# Designing a minibinder against a cupin domain protein

The target is a cupin type-2 domain-containing protein from Bacillota, and the sequence shown may be a single domain of it.

Target sequence: MEKINIADILEFTAEKSARKAIFKAGSLDTGLLLYAPGQTTPDHKHSDIDEVFYVISGKGTISINKEEISVKEKDIIFSPAGETHGFHNTSSDNWVVLQIKIDISSKE

The binder is an 85-residue helical miniprotein.

Starting design: SLLSPEEMYEKVKDEMEEYPPGFNLPVVARIYELIERGEIDKNEERIARELGISLRDLYHLEFIIREIMEEAEDRERRRRARRRR

Co-folded model of the target and the binder:
Amino acid sequence: MEKINIADILEFTAEKSARKAIFKAGSLDTGLLLYAPGQTTPDHKHSDIDEVFYVISGKGTISINKEEISVKEKDIIFSPAGETHGFHNTSSDNWVVLQIKIDISSKE
Amino acid sequence: SLLSPEEMYEKVKDEMEEYPPGFNLPVVARIYELIERGEIDKNEERIARELGISLRDLYHLEFIIREIMEEAEDRERRRRARRRR
């Protein structure tokens, strides 16, 4: 069992959004996405990775297959493998998102 | 290195919806090399200019390439963990 408090790893950078790795175990990769106002993650997709996002604090805009949705604290979003997604902190406050990645690639 | 420049280029093509002007193997390979050498963050505006792409497109390609690198590293780590059992 491993435990952390996100307060111990919160760190925002001046120019680009940040990702802080939390847990990596087997196919699981858990991290924290950190967006100061105006920061982004560009649109991208993964053919073999499912993702869940949980908005810990703040609010922002997620692009899903080029459609923008507004999200806020306590929203949970599932983005299956092959779906394009991107992030944009459109607010004036810091935005913190828990990211859970599951690598579903087949070994065969 | 886990991926050749050619393998990286093909994976980048698969993960992007739209390709920036000037997108090609040499551009991707150069960004990949700079990331591996730890030199990409030193002057991104100059690097974008030298590659003939916008700063926004450089950031986009850099993000995609880093994601692909991390995915490859994670898969290799899982392979090594199986051997240790």
């Amino acid at each position: 069992m491993e435990k952390i408090n996100i307060a111990d790893i919160l760190e925002f950078t001046a120019e680009k959004s940040a990702r802080k790795a939390i847990f990596k175990a087997g196919s699981l990769d858990t991290g924290l996405l950190l967006y100061a106002p105006g920061q982004t993650t560009p649109d991208h997709k993964h053919s073999d990775i499912d993702e869940v996002f949980y908005v810990i604090s703040g609010k922002g805009t997620i692009s899903i297959n080029k459609e923008e949705i507004s999200v806020k604290e306590k929203d949970i979003i599932f983005s299956p493998a092959g779906e394009t997604h991107g992030f944009h902190n459109t607010s004036s406050d810091n935005w913190v998102v828990l990211q859970i990645k599951i690598d579903i690639s087949s070994k065969e | 290195s886990l991926l050749s420049p050619e393998e990286m280029y093909e994976k980048v093509k698969d993960e992007m919806e739209e390709y920036p002007p000037g997108f090609n193997l040499p551009v991707v390979a150069r960004i990949y090399e700079l990331i591996e050498r730890g030199e990409i963050d030193k002057n991104e505006e100059r690097i974008a200019r030298e590659l003939g792409i916008s700063l926004r497109d450089l950031y986009h390609l850099e993000f995609i390439i880093r994601e692909i690198m991390e995915e490859a590293e994670d898969r290799e780590r899982r392979r090594r963990a199986r051997r240790r059992r």

The site spans strands and loops of the target. It includes the stretch from Thr40 to Ile49 and charged residues such as Lys16, Lys24, Asp29, Lys101 and Asp103. All structures and binding effects here are computed estimates, untested by experiment. Each mutant is made from, and compared with, the best design so far.

## Helix 4 and the loop after helix 1

Q: What is the expected affinity change for the mutant with Asp74 to Ser and Arg75 to Ser, both in binder helix 4?

A: A predicted decrease, so the starting design stays. Asp74 forms a salt bridge with target Lys24, though it sits near the like-charged Asp29. Arg75 pairs with target Asp103 and hydrogen-bonds to Ser105. The mutant cannot be placed reliably on the target, so loss of these bonds is only a plausible explanation.

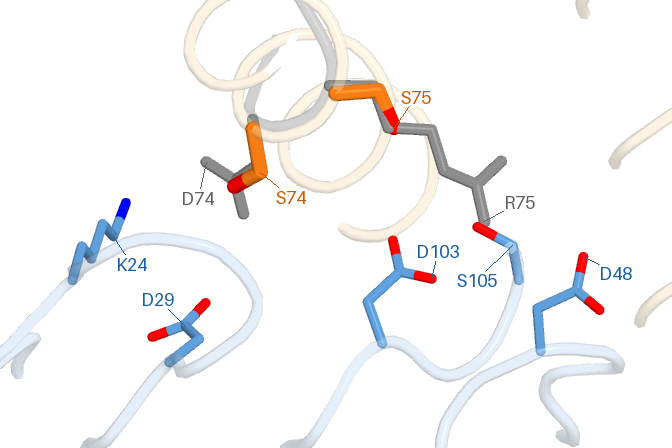
Asp74 to Ser and Arg75 to Ser, with old side chains gray, new ones orange, and target residues including Lys24, Asp29 and Asp103 blue. Throughout, dashed lines are the polar contacts of just the one model drawn; a bond that most other predictions lack is treated as absent in the text.

Q: Does combining Glu17 to Val with Asp74 to Asn improve complementarity at the interface?

A: Yes, predicted binding improves, and both edits are carried forward. In the binder's loop, Glu17 has a salt bridge to target Lys45 and a hydrogen bond to Thr84, whereas Val17 rests against target Asp43, His44 and Thr84. Asn74 gives up the bridge to target Lys24 but replaces a likely repulsion from Asp29 with a hydrogen bond. Either edit could supply the gain.

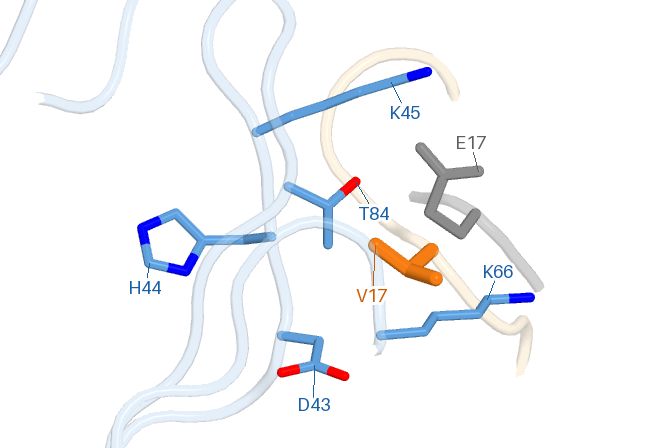
Glu17 to Val, beside target Asp43, His44, Lys45 and Thr84.

Q: Should I expect Asp14 to Thr, in helix 1, plus Val17 to Ala to boost binding?

A: No, expect about the same binding, and neither edit is kept. Binder position 14 only grazes the target in either form. Ala17 retains contact with target Asp43 but not His44 or Thr84, which suggests that valine's extra packing is not essential.

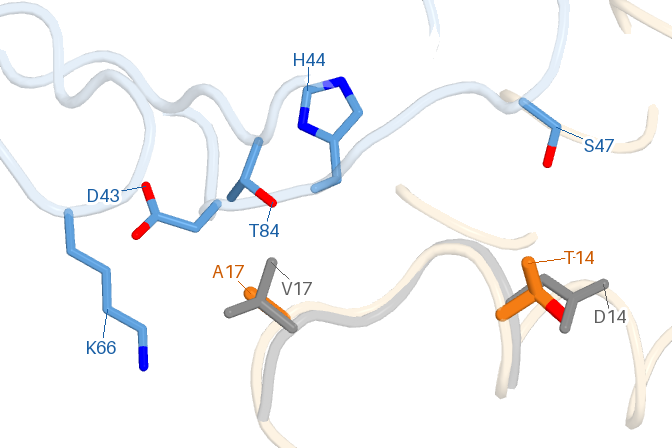
Val17 to Ala and Asp14 to Thr, with target Asp43, His44, Ser47 and Thr84.

## Around target His44 and His46

Q: True or false: Glu67 to Asp, in helix 4, makes the design a weaker binder.

A: False, it is predicted to bind more strongly, and the edit is kept. The shorter acid preserves the salt bridge to target Lys101 and adds a hydrogen bond to His46. Elsewhere, binder Asp14 and His60 gain hydrogen bonds to target Lys45 and Thr40 respectively, and binder Glu15 settles against target His44. Removing a methylene group may let the surfaces fit more closely.

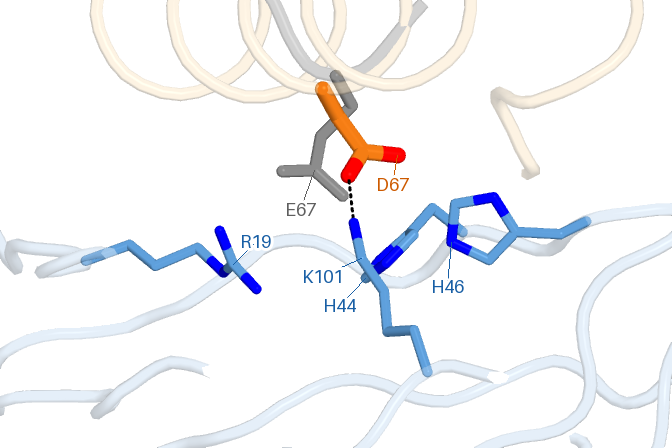
Glu67 to Asp, among target Arg19, His44, His46 and Lys101.

Q: Could Arg56 to Lys with Phe63 to Leu, both in helix 4, weaken the interaction?

A: Yes, the pair is predicted to weaken it and is dropped. The Phe63 ring lies across target Thr41, Pro42 and His44, while leucine reaches only Thr41. Lys56 loses arginine's faint contact with target Thr40. Reduced packing is the likelier cause, although this mutant does not separate the edits.

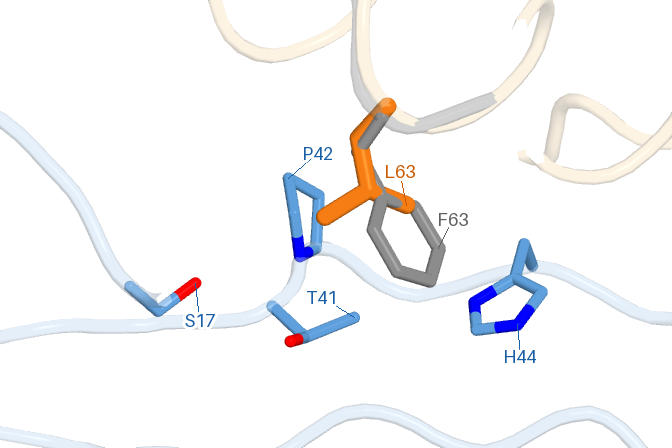
Phe63 to Leu, against target Thr41, Pro42 and His44.

Q: What affinity change is expected from Asp67 to Phe with Arg82 to Ile?

A: A large predicted decrease, so neither is kept. Phe67 leans on target His46 but cannot replace aspartate's hydrogen bond to it or the salt bridge to Lys101. Near the end of helix 4, Ile82 loses arginine's contact with target Glu108. A bulky nonpolar ring probably suits the polar surroundings of position 67 poorly.

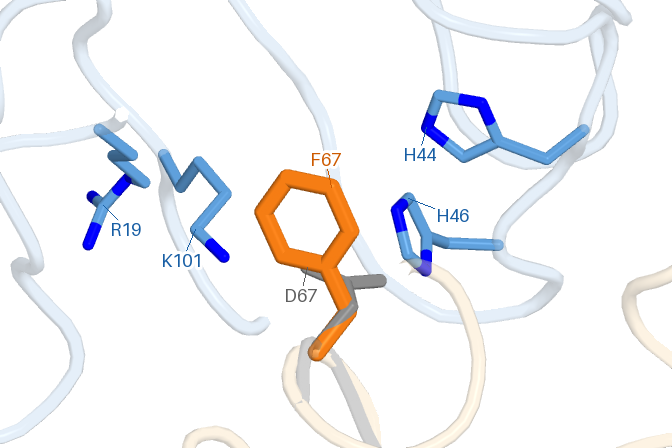
Asp67 to Phe, with target Arg19, His44, His46 and Lys101.

Q: Does Glu15 to Lys, in binder helix 1, improve the fit to the target?

A: No, modelled binding worsens, and glutamate stays. The lysine keeps the backbone hydrogen bond with target Lys45 and adds hydrogen bonds to Lys45 and His46, but it no longer lies against His44. Binder Asp14 and His60 also lose their hydrogen bonds to the target. These losses may outweigh the new bonds.

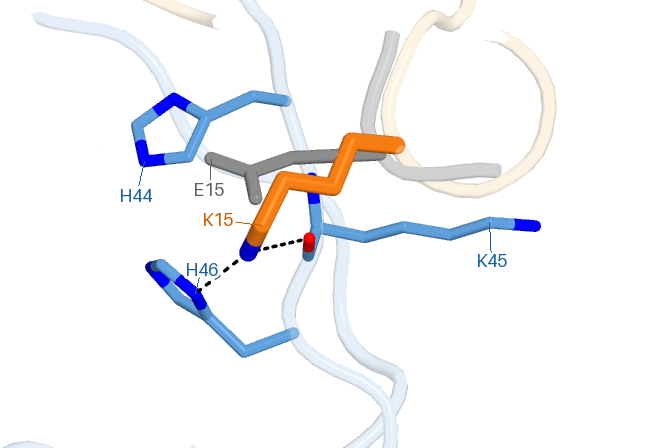
Glu15 to Lys, alongside target His44, Lys45 and His46.

Q: Should I expect a boost from Phe63 to Ser with Glu71 to Lys, both in helix 4?

A: No, expect a steep decline, and both are discarded. Lys71 keeps glutamate's contact with target Ile49 and gains a salt bridge to Asp48. Small, polar Ser63, however, makes no lasting contact. Losing the ring from target Thr41, Pro42 and His44 probably costs more than the new bridge returns.

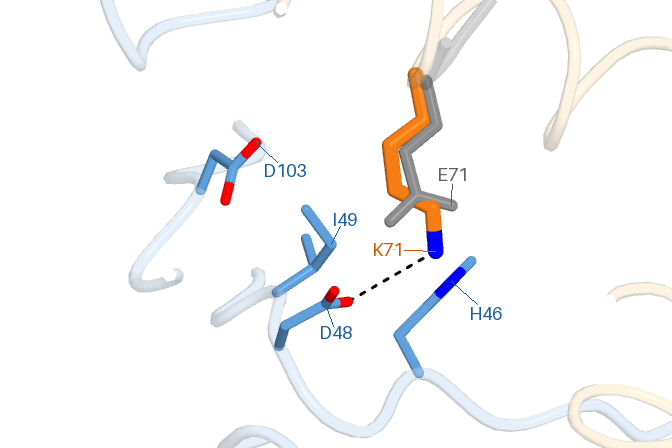
Glu71 to Lys, near target His46, Asp48, Ile49 and Asp103.

Q: True or false: Glu15 to Arg with His60 to Glu, in helices 1 and 4, weakens the binder.

A: False; predicted binding barely shifts, and the pair is not kept. Arg15 preserves the backbone bond with target Lys45 and the packing against His44, and also reaches His46. That retained packing may explain why arginine seems better tolerated than lysine. Glu60 stays against target Pro42 but lacks histidine's hydrogen bond to Thr40. The two edits could also be offsetting each other.

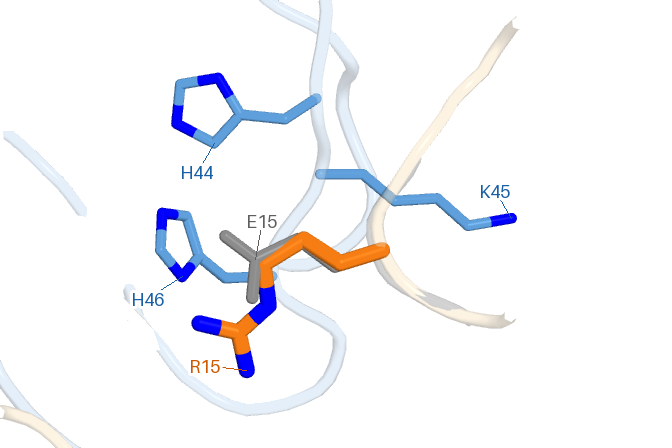
Glu15 to Arg, alongside target His44, Lys45 and His46.

## Along helices 3 and 4

Q: Could Asn74 to Ser weaken the interaction with the target?

A: Yes, weaker binding is predicted, so Asn74 stays. Its amide hydrogen-bonds to target Asp29, whereas serine merely brushes target Gly26. Serine appears too short to make what looks like a useful bond.

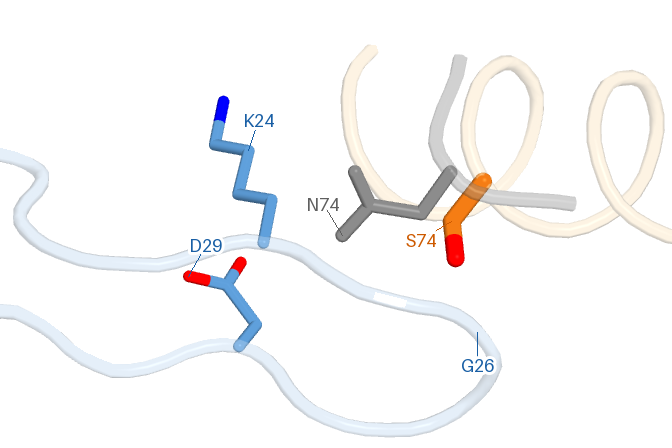
Asn74 to Ser, with target Lys24, Gly26 and Asp29.

Q: What is the expected affinity change for the Arg56 to Leu mutant?

A: A predicted increase, and Leu56 joins the best design so far. Both side chains only skim target Thr40, and binder Arg78 loses its packing against target Ser27, so the contacts do not explain the gain.

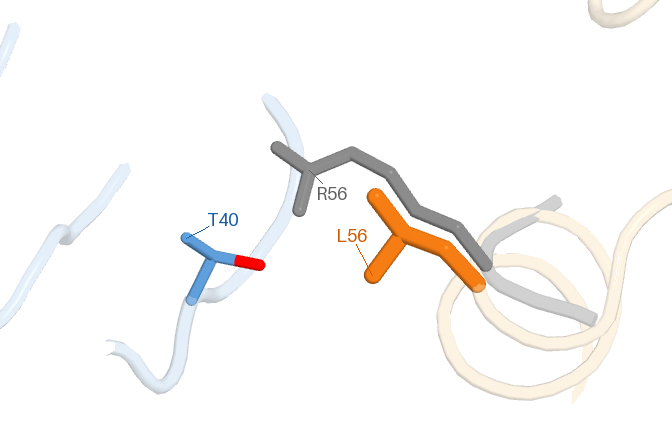
Arg56 to Leu, near target Thr40.

Q: Does Glu44 to Tyr, in helix 3, with Ile64 to Met, in helix 4, improve complementarity?

A: Yes, computed binding improves, and both edits are kept. Binder position 44 trades a salt bridge with target Lys16 for packing against target Glu15 and Lys16. Binder Asp41 also loses its bridge to that lysine, while binder Glu62 gains packing on it. Like isoleucine, Met64 covers target Pro42 and His44, and binder Val17 gains a backbone hydrogen bond with target Asp43. The broad ring, the flexible methionine or both may make the fit snugger.

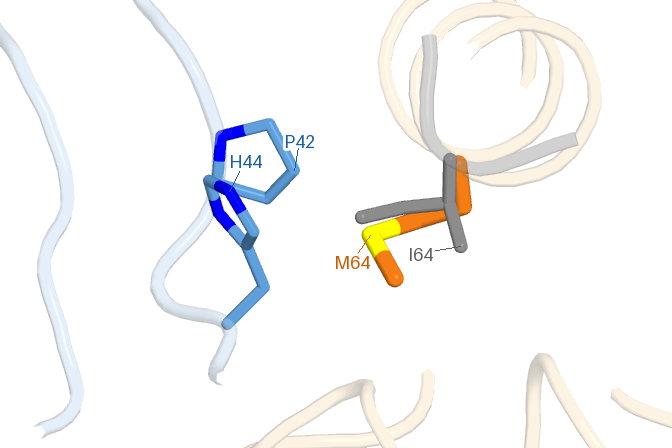
Ile64 to Met, against target Pro42 and His44.

Q: Should I expect His60 to Gln with Glu62 to Gln to boost binding?

A: No, expect a decline, and neither is adopted. Gln60 still meets target Pro42 but loses the hydrogen bond to Thr40. Gln62 still lies against target Lys16 but offers no opposite charge, and binder Tyr44 loses contact with that lysine. Either edit may be responsible.

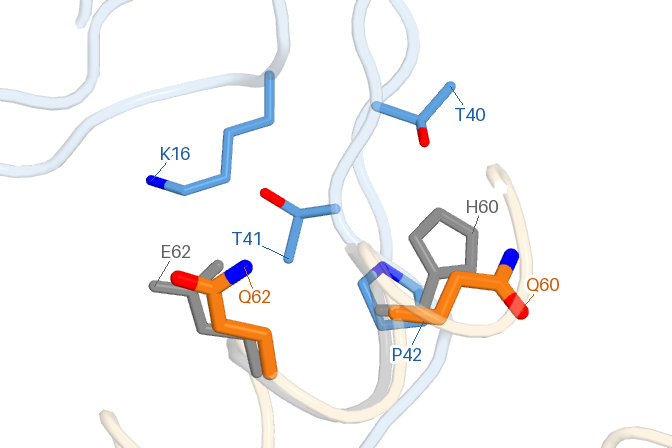
His60 to Gln and Glu62 to Gln, with target Lys16, Thr40 and Pro42.

Q: True or false: His60 to Val with Asp67 to His makes a weaker binder.

A: True, it is predicted to be far weaker, and the pair is dropped. His67 touches target His44 and keeps a hydrogen bond to His46, but the salt bridge to Lys101 is gone. Val60 cannot hydrogen-bond to target Thr40 through its side chain, and binder Tyr44 loses its packing. Together with the Phe67 mutant, this suggests that position 67 prefers an acid, though neither mutant isolates it.

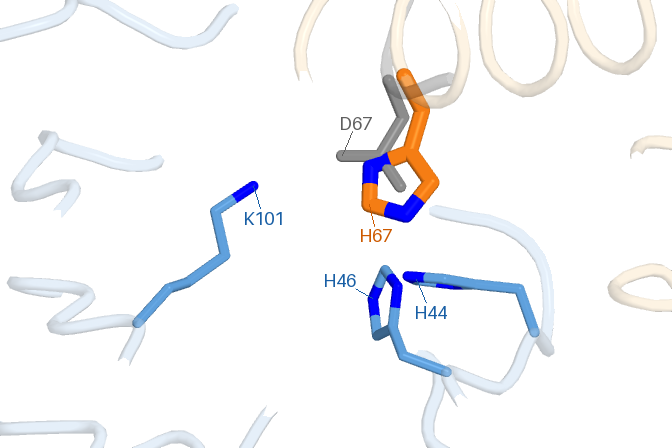
Asp67 to His, among target His44, His46 and Lys101.

Q: Could Arg75 to Ser with Arg78 to His, late in helix 4, weaken the interaction?

A: Yes, the prediction is weaker binding, so both arginines stay. Arg75 forms salt bridges with target Asp48 and Asp103, while Arg78 pairs with Asp103 and rests on Gly26 and Ser27. In the mutant, Ser75 hardly reaches Asp103 and His78 keeps only Gly26. This acidic patch seems to favor long, positively charged side chains.

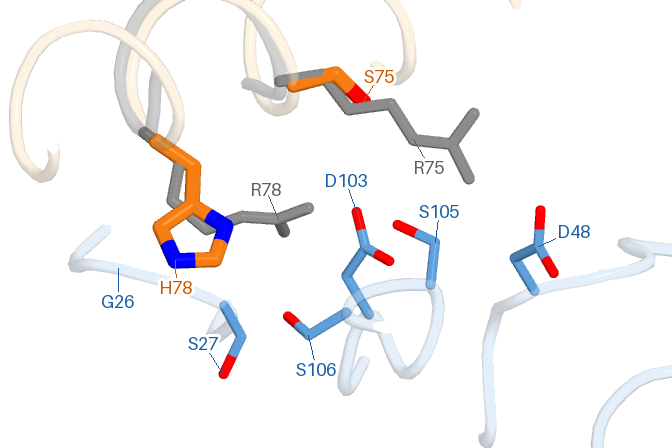
Arg78 to His and Arg75 to Ser, with target Gly26, Ser27, Asp48 and Asp103.

Q: What affinity change is expected from Phe63 to Leu alone?

A: A large predicted decrease, so Phe63 stays. Where the ring covers target Thr41, Pro42 and His44, leucine makes only glancing contact with Ser17, Thr40 and Pro42. Binder Tyr44 and Tyr59 also lose packing. Since leucine is nonpolar too, the ring's size and flat shape probably matter.

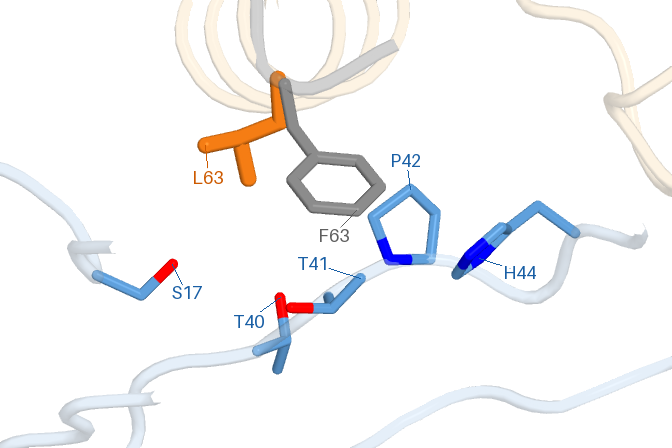
Phe63 to Leu, with target Ser17, Thr40, Thr41, Pro42 and His44.

## The whole interface

The best design overall carries Glu17 to Val, Glu44 to Tyr, Arg56 to Leu, Ile64 to Met, Glu67 to Asp and Asp74 to Asn. It is predicted to bind far better than the starting design, and its interface is modelled with confidence.

Final design: SLLSPEEMYEKVKDEMVEYPPGFNLPVVARIYELIERGEIDKNYERIARELGISLLDLYHLEFMIRDIMEEAENRERRRRARRRR

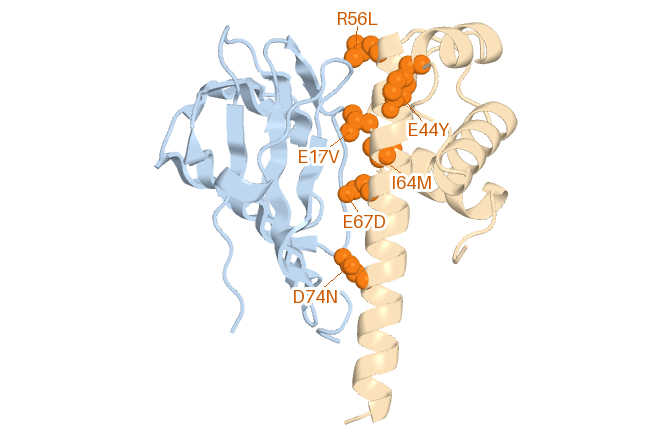
The final complex, with the target pale blue, the binder pale orange, and side chains that differ from the start as orange spheres.

The predictions favor an interface carried mainly by helix 4. Single edits support phenylalanine at binder position 63 over target Thr41, Pro42 and His44, a short acid at 67 for target His46 and Lys101, and asparagine over serine at 74 for target Asp29. Leucine at 56 is also favored, for unclear reasons.

Paired edits give less certain support to arginines at 75 and 78 facing target Asp103, to binder His60 and Glu62, and to packing side chains at 17, 44 and 64. The predictions argue against shrinking position 63, placing a ring at 67, stripping the arginines from the acidic patch, or putting lysine at binder position 15.